Side-chain preferences of a minibinder for an AbrB/MazE/SpoVT family protein

The starting design is an 81-residue minibinder that rests its third and fourth helices against an AbrB/MazE/SpoVT family DNA-binding domain-containing protein from Halobacteria. All structures here are modeled, and every effect on binding is a prediction rather than a measurement.

Target sequence: MSEDAGVVTISKNGSVTIPAEVREVLSVKDQEALLRLPHVEVAERSDGGSSDRVESAGIVKMSEEGVVVIPVEVRTLLGIKGEKTYIRLKNISVGKKLSGGDGSE

Starting binder sequence: SGEEEYRRALREVLEEEDPELADAADELYEQPEKNPPIKAGNEQYQGLSPKERKEFLEEFKEFIKPMIREYIKRKKEGENQ

The two are predicted to dock like this:
């Protein structure tokens, strides 16, 4: 199962919060998880053709609060390193839920 | 080093399935502009516990295999020209 998050804010250090409704649909609310982020797009503009400002972020760890960090290699290639701006995340899916290891320990 | 550990661990899981994938992944590690997830994976790997690292590598292998196969295909097409 995959889900689009639409347009989200990315901080200067690459932090993004996955929207709560997306986390609920993916069954990862209040849950550490490994997410697949195959499509990270600069949200400034998306025309009807191929965008040259799209990169794959690979597998990232999401905190229980829904926060991921887009890797610096990806942000550099997208030209948004050090910027607070907007991105679009498409086809987000869960690779693995991590709380099965009892986060209390 | 942590980067050496990640590259060795990634190579190991890929090589078990297909040595050609492992060799290509080593090449792509040095070419982040062609496949950013492979090099970017080191940052994620270092922040994980040993158990999480195993789970990460399993998921990461399946995620990047199609991208690696596409790279291999294009490389072979270039060699035939």

Binder helix 3 lies along target residues S56 to K61 and reaches target P71, E73 and L77. Helix 4 sets F56, F60 and F63 against target I59, flanked by salt bridges from binder E52 to target K61 and from binder E59 to target R36.

The first variant, F63M, changes a helix 4 residue that contacts target R36, P38, G58 and I59. Its predicted consequence for complex formation is a loss. Methionine reaches the same residues, so the contacts alone give no explanation, though a flexible chain may fill the site less well than a flat ring.

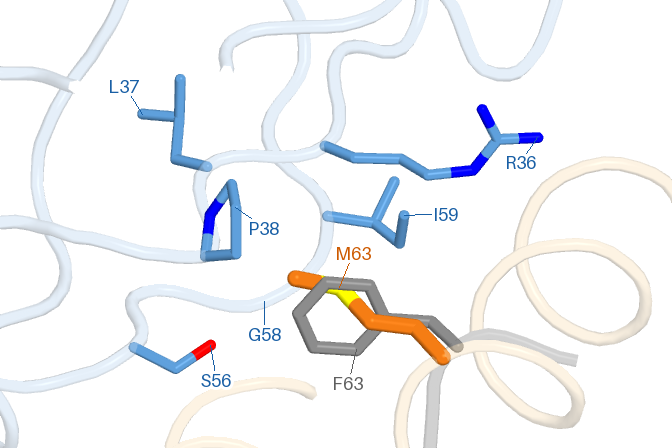
F63M near target R36, P38, G58 and I59, with the old side chain in gray, the new one in orange and target residues in blue. Only one of the repeated predictions is pictured each time, with dashes for its possible hydrogen bonds; some don't hold up in repeat predictions, and the text doesn't count them.

A40E changes a helix 3 alanine that sits against target P71 and E73. The mutation appears highly detrimental to predicted binding. The model no longer places the binder reliably, perhaps because glutamate brings both bulk and a like charge next to target E73.

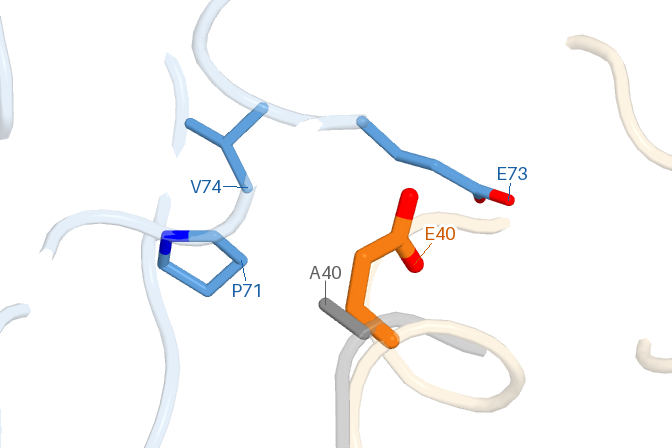
A40E with target P71, E73 and V74.

A40L puts leucine at the same spot beside target P71 and E73. What this does to predicted binding is weaken it. Leucine touches target A57, P71 and V74, and binder E43 and E55 gain contacts, but binder P36 loses target L77 and binder P37 loses target S56 and A57. The larger side chain probably displaces the start of helix 3.

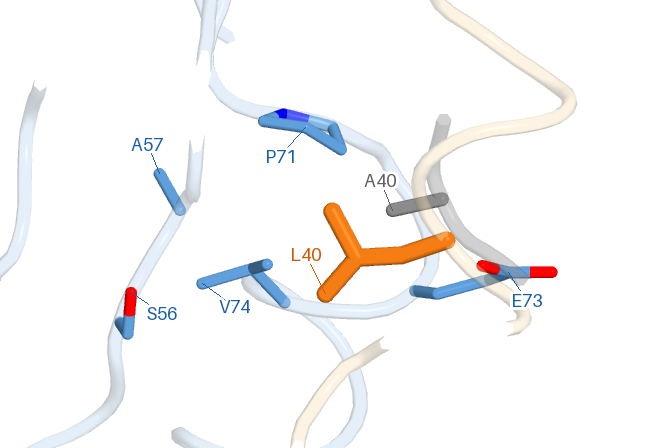
A40L with target S56, A57, P71, E73 and V74.

F63L replaces the ring that meets target R36, P38, G58 and I59 with a branched side chain. The modeled result is a loss for complex formation. Leucine keeps target G58 and I59 but not R36 or P38, and binder P37 leaves target A57. Taken with F63M, this suggests that the site rewards the breadth of an aromatic ring.

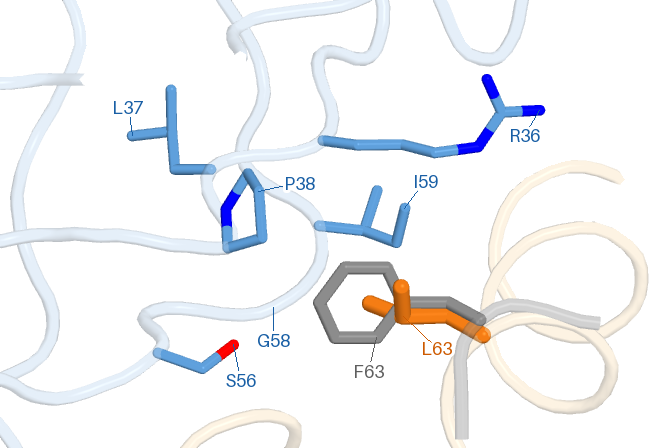
F63L with target R36, P38, G58 and I59.

E55L changes a helix 4 glutamate lying against target K96. It appears beneficial to predicted binding and joins the best design so far. Leucine has the same partner, and plausibly makes a better match for the hydrocarbon stem of the lysine.

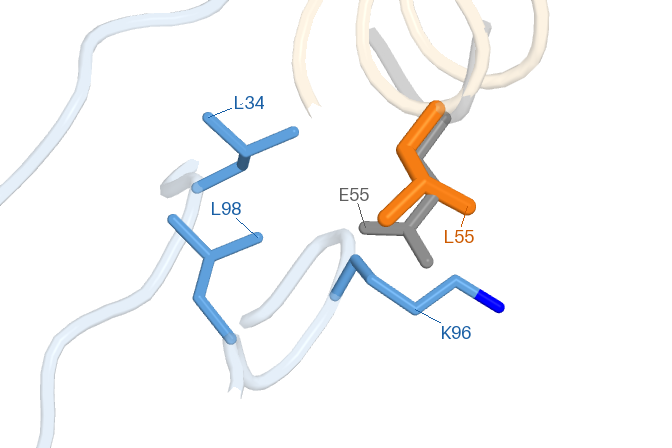
E55L with target L34, K96 and L98.

The next variant combines E33I, L48A and E52A. Binder loop residues E33 and L48 graze target L77 and rest on target K61, respectively, while E52 pairs with target K61, touches target L98 and lies near the like charge of target E32. Together the mutations greatly weaken predicted binding, leaving no dependable placement. Stripping away the partners of target K61 is a plausible cause, but no single mutation can be blamed.

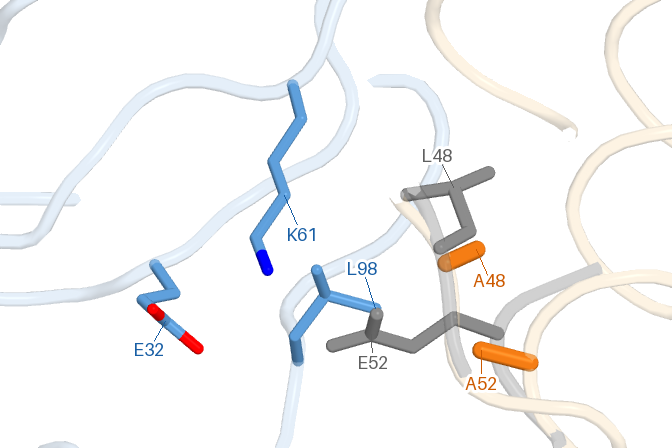
E52A and L48A laid onto the earlier design's pose, with target E32, K61 and L98.

A40G removes the methyl group that meets target P71 and E73. The predicted consequence is little or no difference, and the mutation is not kept. Glycine only brushes those residues, while binder P36 gains target V74 and binder F63 gains target S56, which may offset the loss.

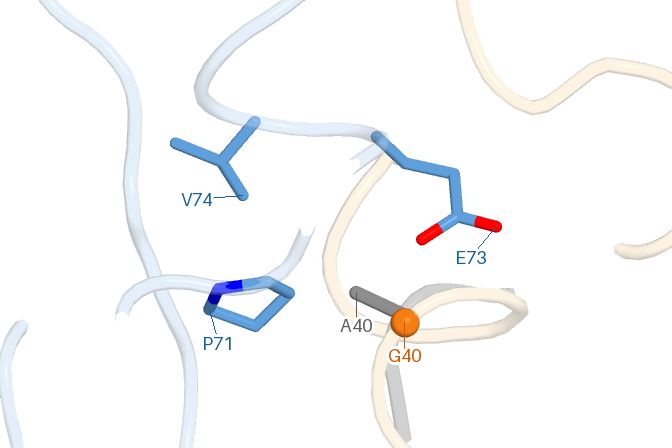
A40G with target P71, E73 and V74.

Q44I changes a helix 3 glutamine that touches target V60 and hydrogen-bonds to the backbone of target K61 and V69. It appears beneficial to modeled binding and is carried forward alongside E55L. Isoleucine spans target V60 and P71, and this nonpolar fit seems to outweigh the lost hydrogen bonds. Nearby, binder E43 gains target P71, and binder P32 replaces K39 against target E73.

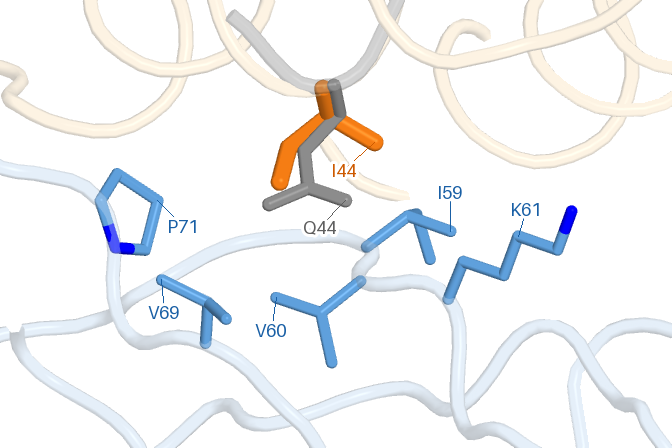
Q44I with target V60, K61, V69 and P71.

A40G is now applied to the design containing I44, where the alanine touches target P71. What it does here is weaken predicted binding. Glycine again makes only faint contact. Binder K39 regains target E73 as P32 loses it, and binder E59 gains target I59. The contacts do not clearly explain the different outcome, but the effect of glycine seems to depend on its neighbors.

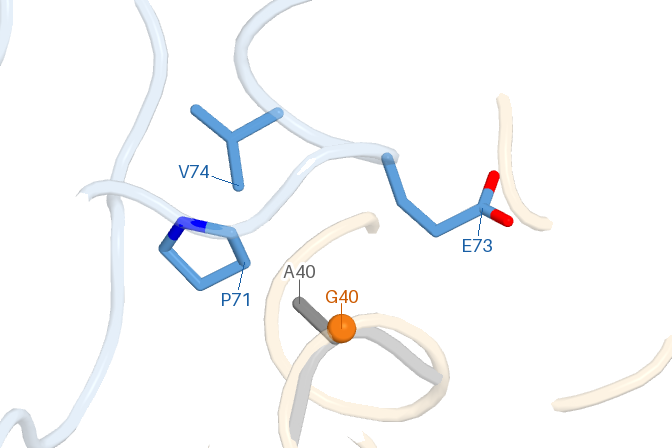
A40G in the I44 design, with target P71, E73 and V74.

P32I, I44L and L55G together alter a loop proline touching target E73, the isoleucine on target V60 and P71, and the leucine on target K96. The predicted consequence is a large loss, with the binder's position left uncertain. Glycine removes a side chain and tends to destabilize helices, and the other mutations reshape existing contacts, but their shares cannot be separated.

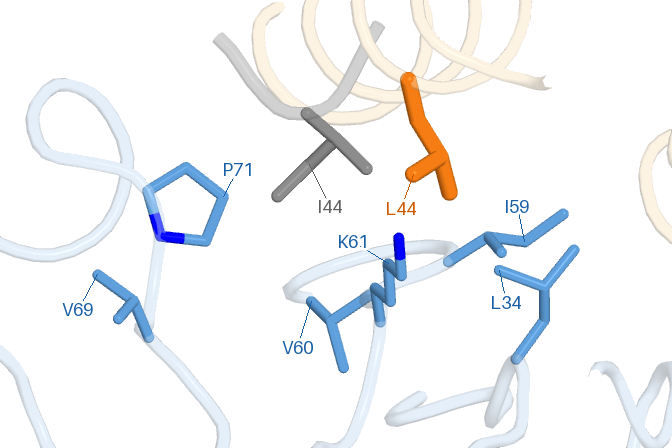
I44L with target V60, K61, V69 and P71.

E43F replaces a helix 3 glutamate that touches target P71 and hydrogen-bonds to the backbone of target V72. It appears detrimental to predicted binding. The ring meets target V69 instead, and the lost hydrogen bond may be the main cost. Binder K39 and A40 gain target E73, while binder P32 loses it and binder E59 loses target K96.

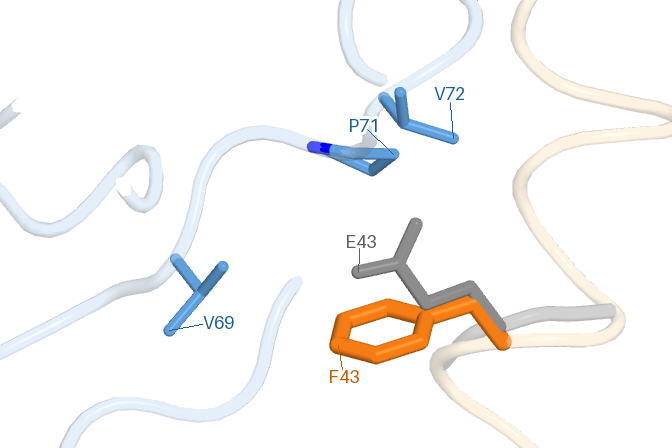
E43F with target V69, P71 and V72.

Another variant joins N35V, P37V and A40G. Binder N35 is a loop residue without a lasting target contact, P37 lies along target S56, A57 and G58, and A40 touches target P71. What the combination does to predicted binding is strengthen it, and all three mutations enter the best design so far.

V35 still has no lasting partner, V37 keeps the partners of the proline, and G40 only skims the surface. Binder P36 gains target E73 and V74, and binder K39 gains target E73, while binder E43 and E59 lose target P71 and K96, respectively. The start of helix 3 may settle differently. Since A40G alone was unfavorable in this design, the gain seems to need one or both valines.

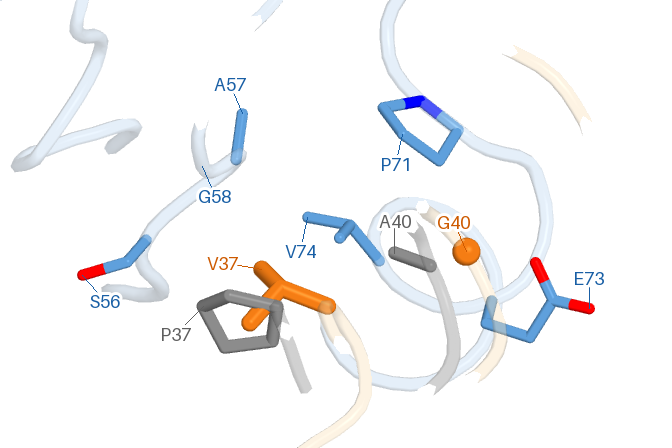
P37V and A40G with target S56, A57, G58, P71, E73 and V74.

F56M changes a helix 4 phenylalanine resting on target I59. Its computed consequence for complex formation is a large loss. Methionine touches target L34 as well as I59, but binder F60 loses target I59 and binder P36 loses target E73 and V74. The ring may therefore brace the wider interface.

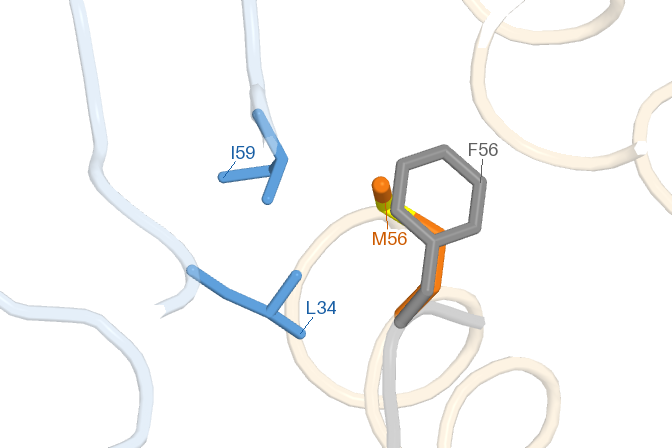
F56M with target L34 and I59.

F60Y adds a hydroxyl to another ring on target I59. It appears detrimental to modeled binding. The contact persists and offers no explanation, although a polar group may be costly to bury in this nonpolar cluster.

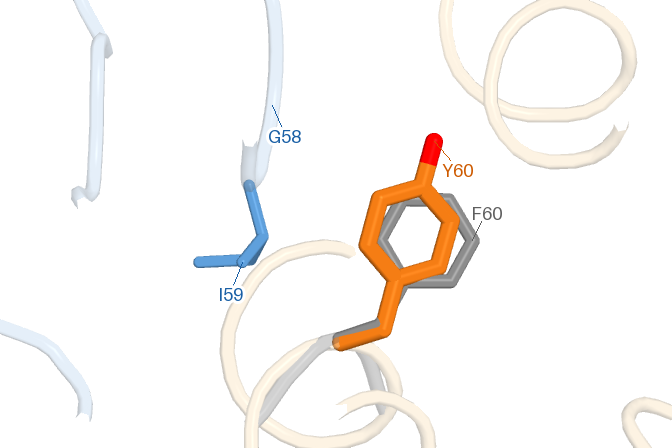
F60Y with target G58 and I59.

V35N, I44F and L55D together change the loop valine, which has no lasting partner, the isoleucine on target V60 and P71, and the leucine on target K96. Their effect is to weaken predicted binding sharply, and the model finds no trustworthy arrangement of the complex. Phenylalanine may be too bulky and aspartate gives up nonpolar surface, but neither explanation is tested alone.

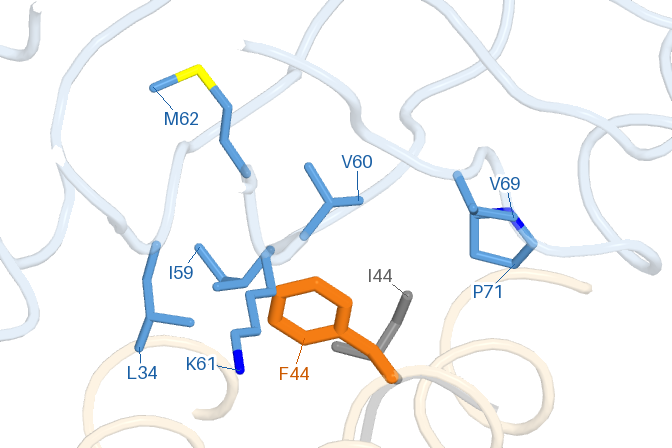
I44F laid onto the earlier design's pose, with target V60, K61, V69 and P71.

K39R exchanges a helix 3 lysine touching target E73 for arginine. The predicted consequence is essentially no difference, so lysine stays. Arginine keeps the same partner, suggesting that either long, positive side chain serves.

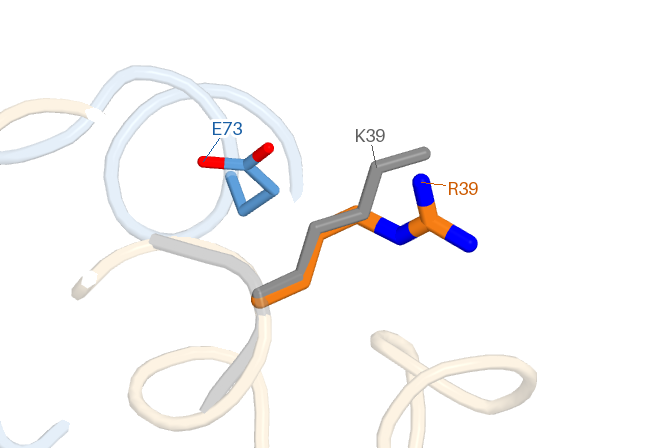
K39R with target E73.

The best design overall carries N35V, P37V, A40G, Q44I and E55L. Its interface is modeled with confidence, and it is predicted to bind far better than the starting design.

Final binder sequence: SGEEEYRRALREVLEEEDPELADAADELYEQPEKVPVIKGGNEIYQGLSPKERKLFLEEFKEFIKPMIREYIKRKKEGENQ

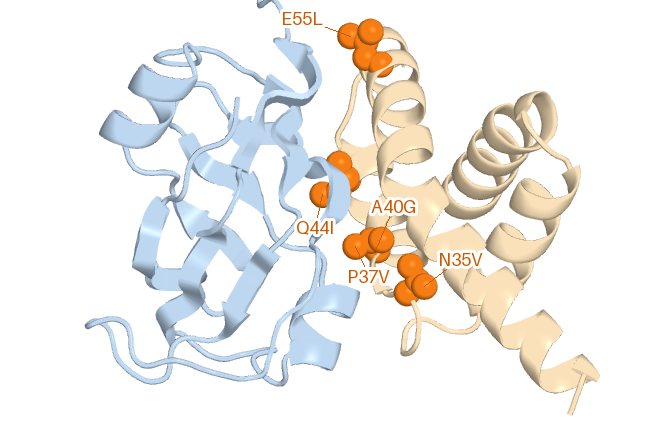
The final complex, with the target in pale blue, the binder in pale orange and side chains that differ from the start as orange spheres.

The predictions favor a binder that surrounds target I59 with phenylalanines at positions 56, 60 and 63. Methionine at 56, tyrosine at 60, and methionine or leucine at 63 all fare worse. They also favor nonpolar contacts on either side of this cluster, with isoleucine at binder position 44 against target V60 and P71, and leucine at 55 against target K96.

Along helix 3, the predictions favor a small residue at 40, avoiding leucine and especially glutamate, with glycine part of a gain only alongside valines at 35 and 37. They prefer glutamate to phenylalanine at 43, where it hydrogen-bonds to the backbone of target V72, and accept lysine or arginine at 39. The salt bridges from binder E52 and E59 to target K61 and R36 persist and seem prudent to keep, though neither is tested alone. Above all, the predictions argue against disturbing the aromatic cluster or placing bulk and negative charge at position 40, beside target E73.